# Design review: a minibinder against a DUF1684 protein

This site on the DUF1684 domain-containing protein from Ignavibacteria consists largely of loops, with a few strand and helix residues among them. It mixes nonpolar side chains with polar groups, so a binder must cover the former while compensating the latter for any water it displaces.

Target sequence: MKIRMCLLFFSLIVISCGKNYTSEEKEYISKIEKHRQKNDDFMKNNPDSPFNFKGKVHFEPLKYYEPDPNFVFKSELYGYNKKDTIVIFGTKGEERKVVRYGYVKLNYKDDELRVNVYEGTSKSGEKYFSIWFTDKTTGEETYGVGRYIDFELNPDKDFIYTIDFNLAYNPYCAYSPDYSCAIPTKEDYIALAIEAGEKNFH

Starting minibinder, 78 residues: DEEEKELKELLKEYSLEEIVKALKEVYEGWEVGVIEEVLKKNPKKSDEERLIILYRIFKKSGFNFLKDLVEMLKEMEQ

All structures and binding effects described here are computed predictions, not experimental measurements. Each candidate makes one substitution in the baseline, meaning the best design so far.

## The target's strand and neighbouring loops

The first candidate makes Lys60→Leu in binder helix 4, where lysine rests against target Val87 and Phe89. Predicted binding is about the same, and the starting design remains the baseline. Leucine touches the same residues, suggesting that the lysine's charge contributes little.

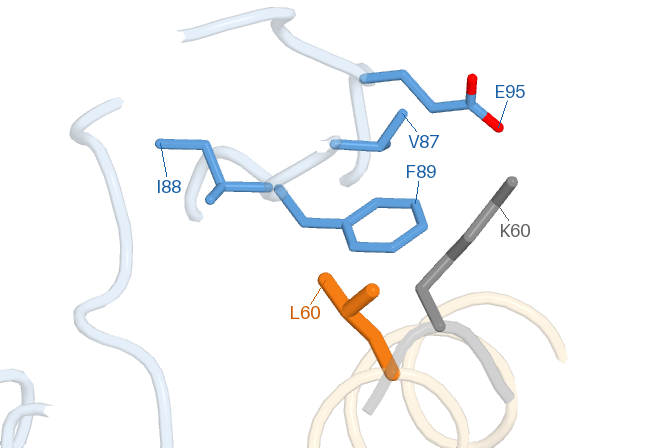
Lys60→Leu beside target Val87, Phe89 and Glu95, with the old side chain gray, the new one orange and target residues blue. Only one of the repeated predictions is pictured each time, with dashes for its possible hydrogen bonds; only those that persist from model to model count as bonds in the text.

Lys41→His changes a helix 3 residue that touches target Thr91 and hydrogen-bonds to the backbone of Cys173. The modelled interface improves, and His41 enters the baseline. Histidine preserves those interactions, adds packing against target Cys173 and Pro177, and bonds to Lys92 through its own backbone. A compact ring may fill this space better than a flexible chain while still offering a hydrogen bond.

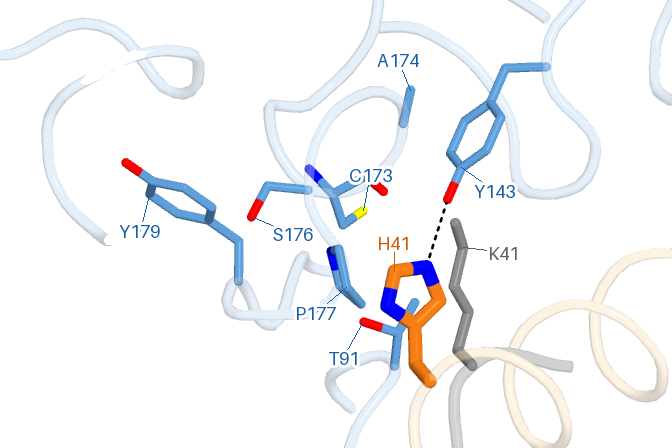
Lys41→His among target Thr91, Tyr143, Cys173 and Pro177.

In the binder loop that follows, Asn42→Glu replaces a residue that hydrogen-bonds to the backbone of target Thr91 and lies against Lys92. This candidate comes out far behind in the prediction and is dropped. Glutamate still touches Lys92, but the Thr91 bond disappears, as do the bonds from binder His41 and Lys45 to target Lys92. A larger side chain plausibly unsettles the fit between the loops.

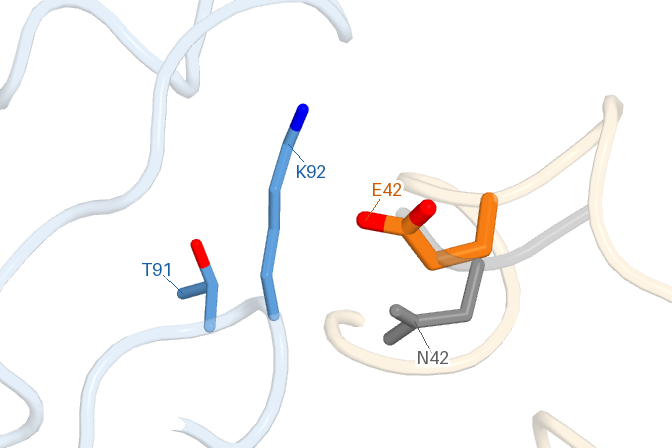
Asn42→Glu next to target Thr91 and Lys92.

## Helix 3 and its flanking helices

Val34→Ile enlarges a helix 3 residue that only grazes target Gly144, Val145 and Ile183. The substitution is predicted to boost binding and is carried forward. Isoleucine settles against Ile183, and its backbone hydrogen-bonds with that of Gly144. Binder Trp30 shifts toward target Thr138 and Tyr189, giving up Ile183 and a bond to the Pro184 backbone, while binder His41 loses its Lys92 bond. The extra carbon probably fills a gap and reseats the helix.

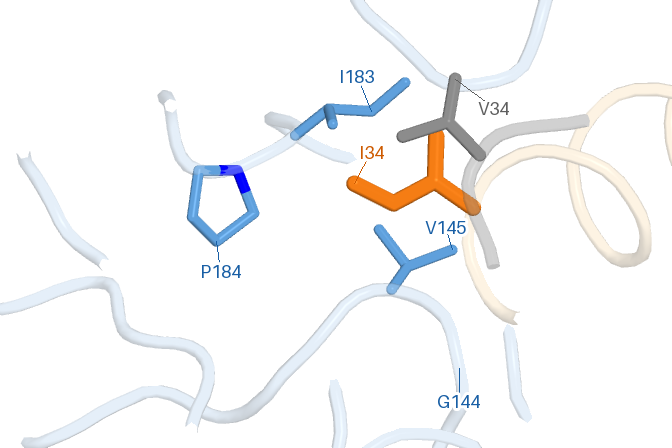
Val34→Ile with target Gly144, Val145, Ile183 and Pro184.

One turn along, Val38→Gln alters a residue in faint contact with target Thr91 and Ile183. The modelled interface deteriorates sharply, so valine stays. Glutamine merely brushes target Gly90 through Gly93, and binder His41 picks up contact with Pro177. These contacts do not explain the decline, though confining an amide without a partner could be costly.

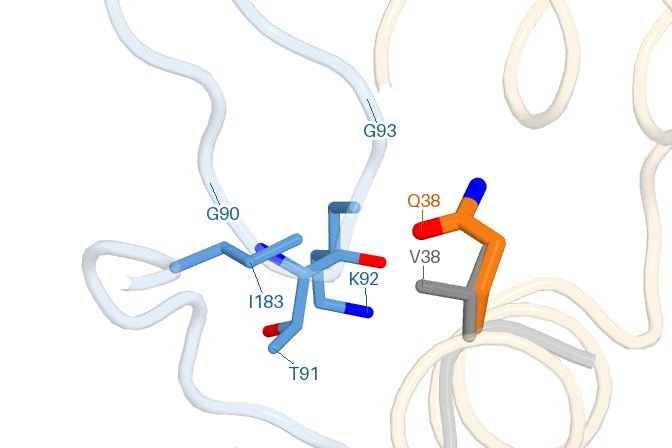
Val38→Gln near target Gly90 through Gly93 and Ile183.

Val26→Ala trims a helix 2 residue that has no lasting contact with the target. The prediction is essentially unchanged, and the baseline keeps valine. Alanine makes no steady contact either, as expected for a position outside the interface.

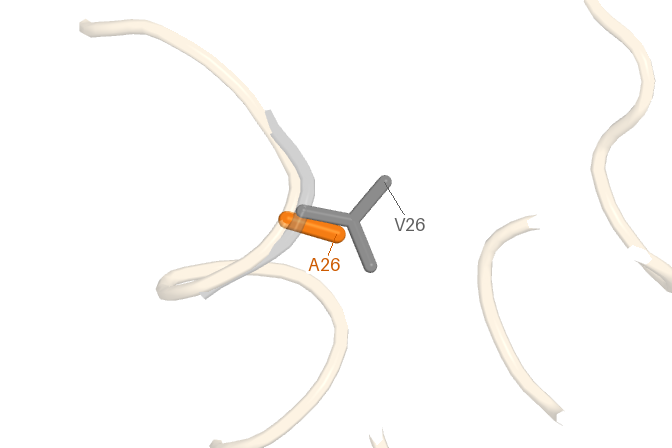
Val26→Ala, with no target residue close enough to be drawn.

Back in helix 4, Lys60→Asn replaces a lysine that, in this baseline, leans on target Phe89. The candidate outperforms the baseline in silico and takes its place. Asparagine retains Phe89 and hydrogen-bonds to the backbone of target Val87, while binder Ser61 gains contact with Thr185. Since leucine brought no benefit here, the likely advantage is a short amide that can pair with the strand's backbone.

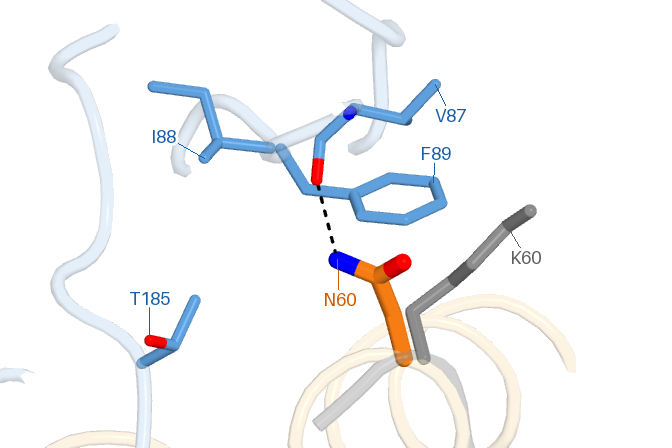
Lys60→Asn alongside target Val87, Ile88, Phe89 and Thr185.

## The target's Thr91 and Tyr143 loops

Asn42→Tyr puts an aromatic ring where the binder's asparagine bonds to the target Thr91 backbone and touches Lys92. It is predicted to bind far worse and is set aside. Tyrosine hydrogen-bonds to the backbones of target Thr91, Lys92 and Gly93, yet binder Lys45 loses its bond to Lys92, just as with glutamate. The shared loss suggests that the loop's overall fit matters more than additional bonds from this position.

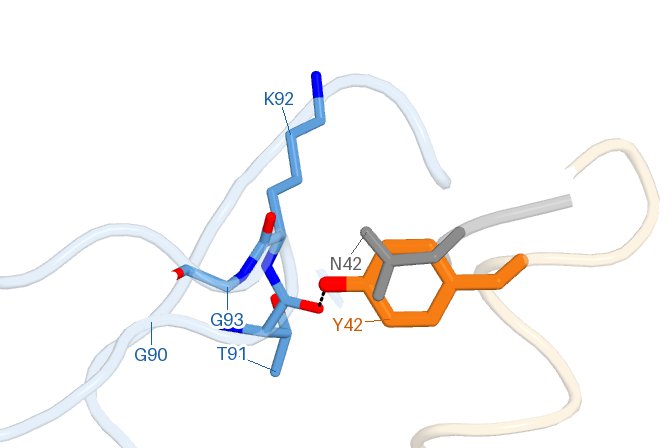
Asn42→Tyr beside target Gly90 through Gly93.

Glu37→His changes a helix 3 residue that hydrogen-bonds to target Tyr143 and lies along Tyr143, Gly144 and Val145. Predicted binding diminishes greatly, and glutamate is retained. Histidine touches Tyr143 and Val145 without the hydrogen bond, and binder His41 loses its packing against target Thr91 and Cys173. The carboxylate may therefore help position the next helical turn.

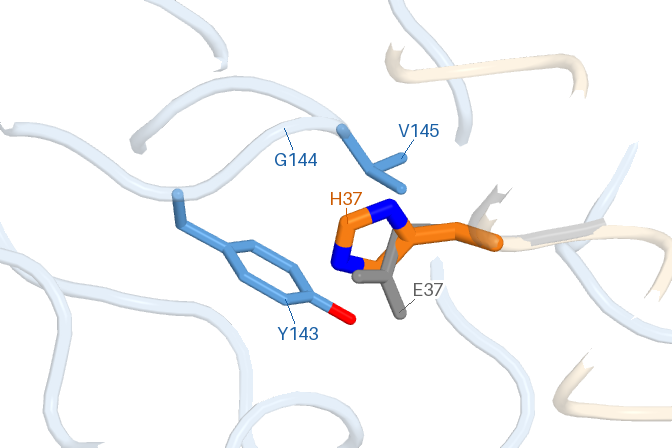
Glu37→His facing target Tyr143, Gly144 and Val145.

## Binder loops and adjoining helices

Phe63→Tyr adds a hydroxyl to a binder loop residue resting against target Lys186. The two designs come out level in the prediction, so phenylalanine remains. Tyrosine keeps the Lys186 contact, while binder Ser61 loses Thr185. The ring seems sufficient for this contact.

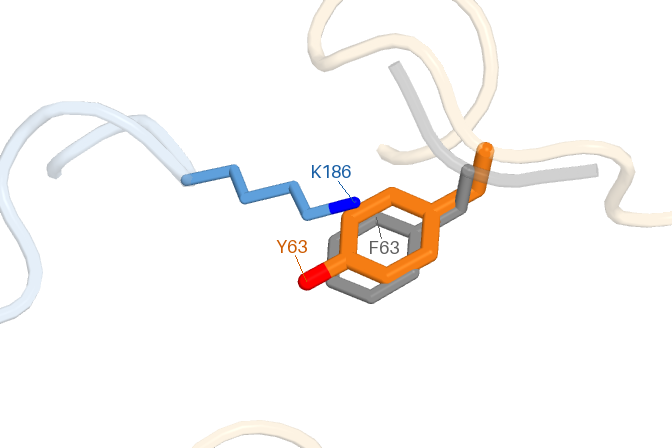
Phe63→Tyr beside target Lys186.

Gly29→Ala adds a methyl group in the loop before helix 3, where the binder skims target Thr138 and Gly139. It makes no appreciable difference in silico and is not adopted. Alanine reaches target Glu140, but this small peripheral contact apparently adds little.

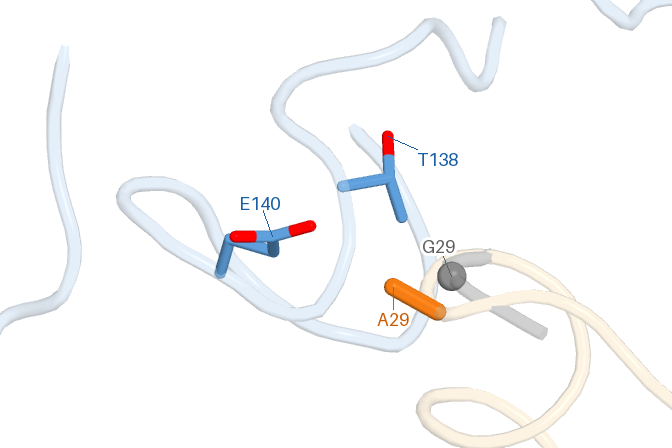
Gly29→Ala near target Thr138 and Glu140.

With Glu37→Leu, a nonpolar side chain replaces the binder's hydrogen-bond partner for target Tyr143. The candidate underperforms by a wide margin in silico, leaving the baseline intact. Leucine still covers target Tyr143, Gly144 and Val145 but cannot make that bond. Binder Ile34 also loses its Gly144 bond, and His41 loses its Thr91 contact and Cys173 bond. Covering the same surface appears insufficient without the polar anchor.

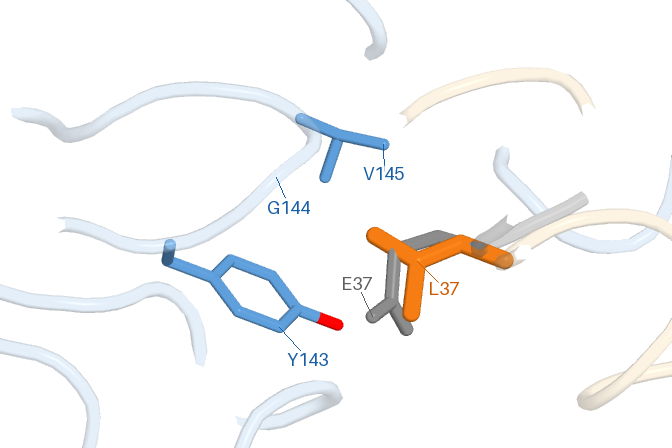
Glu37→Leu against target Tyr143, Gly144 and Val145.

Ile53→Gln introduces an amide where helix 4 meets target Gly93. Predicted binding holds steady, and isoleucine stays. Glutamine keeps that contact and bonds to the target Thr91 backbone, but binder Asn42 no longer rests against Lys92. The gain and loss may cancel.

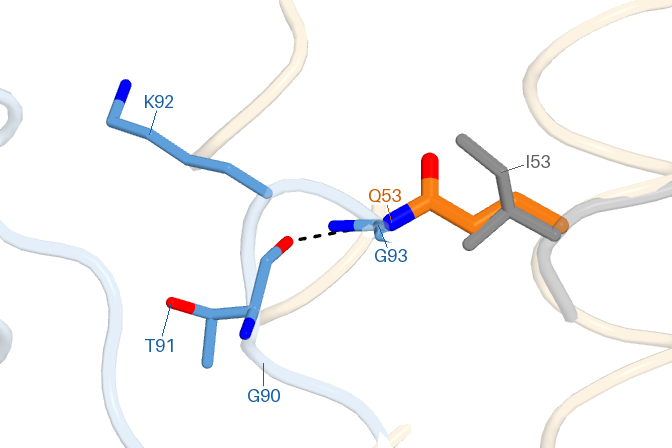
Ile53→Gln next to target Gly90 through Gly93.

## The target-facing side of helix 3

Trp30→Ile shrinks a binder side chain that spans target Thr134, Thr138, Thr185, Lys186 and Tyr189. The modelled interface deteriorates, so tryptophan is kept. Isoleucine no longer reaches Thr185 or Lys186, and target Gly144 loses both its bond with binder Ile34 and its contact with Glu37. The broad indole probably bridges this patch and steadies the helix.

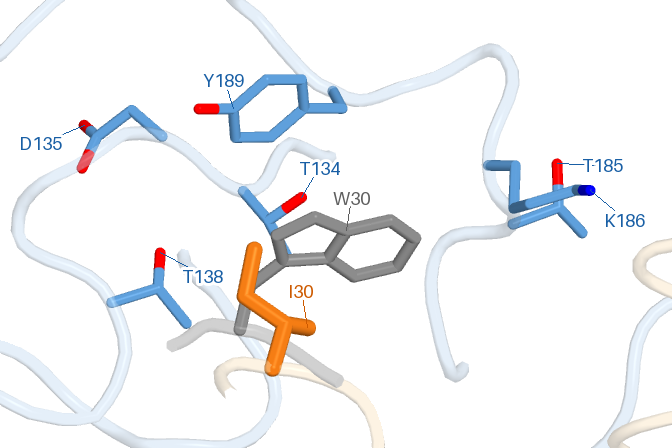
Trp30→Ile among target Thr134, Thr138, Thr185, Lys186 and Tyr189.

Gly33→Asn adds a side chain where the binder lightly touches target Gly139 and Gly144. This candidate comes out behind in the prediction and is not carried forward. Asparagine bonds to the target Thr138 backbone, but binder Trp30 trades its Thr138 and Tyr189 contacts for a bond to the Pro184 backbone, and Ile34 loses its Gly144 bond. Glycine may leave the room needed for a close approach.

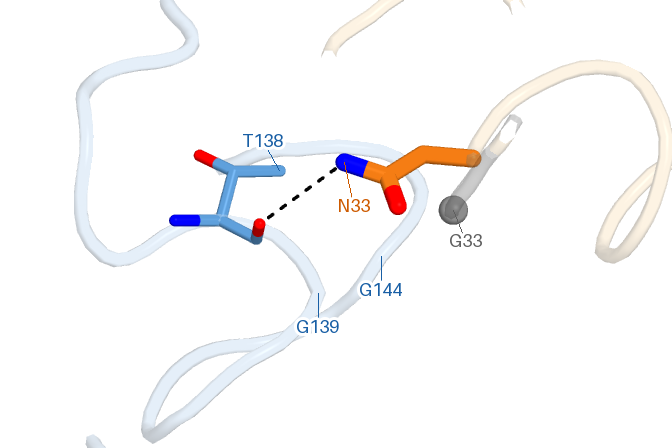
Gly33→Asn with target Thr138, Gly139 and Gly144.

Glu37→Arg reverses the charge of the binder residue that bonds to target Tyr143 and lies along Gly144 and Val145. The substitution is predicted to diminish binding, and the baseline stands. Arginine touches Tyr143 and Val145 without the bond, while binder His41 loses its Thr91 contact and Cys173 bond. Histidine and leucine also forfeit the Tyr143 bond, making its loss a likelier common cause than positive charge.

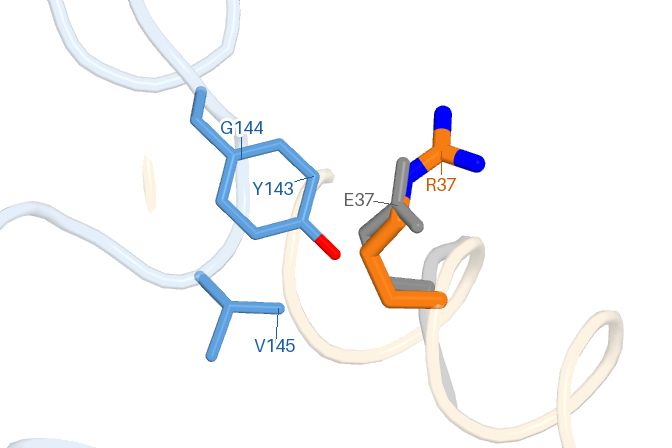
Glu37→Arg beside target Tyr143, Gly144 and Val145.

## The interface as a whole

The best design combines Val34→Ile, Lys41→His and Lys60→Asn. It is predicted to bind far better than the starting design, and its interface is modelled with confidence.

Final sequence: DEEEKELKELLKEYSLEEIVKALKEVYEGWEVGIIEEVLKHNPKKSDEERLIILYRIFKNSGFNFLKDLVEMLKEMEQ

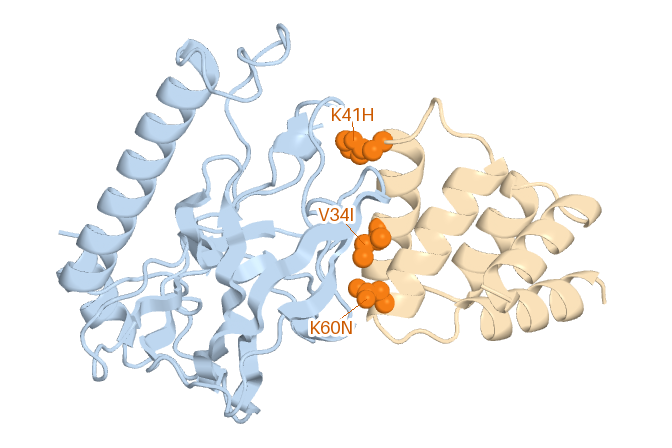
The final complex, with the target pale blue, the binder pale orange and the side chains from Val34→Ile, Lys41→His and Lys60→Asn as orange spheres.

The predictions favor a closely seated helix 3. On the binder, this means a broad aromatic at Trp30, a branched nonpolar side chain at Ile34 against target Ile183, a carboxylate at Glu37 for target Tyr143, and a compact polar ring at His41 between target Thr91 and Cys173.

They also favor hydrogen bonds to the target backbone, from the short amides of binder Asn42 and Asn60 to Thr91 and Val87, respectively, and from binder Lys45 to Lys92. Binder Arg56 and Ile57 cover target Phe89, and Ser61 engages target Thr185 and Lys186, although these positions and Lys45 are not tested directly. Binder positions 26, 29, 53 and 63 tolerate the substitutions tried, without predicted benefit.

The changes to avoid are replacing Glu37, enlarging Asn42, shrinking Trp30, and putting bulkier polar residues at Gly33 or Val38. A new hydrogen bond is no assurance of better predicted binding when neighbouring contacts are lost with it.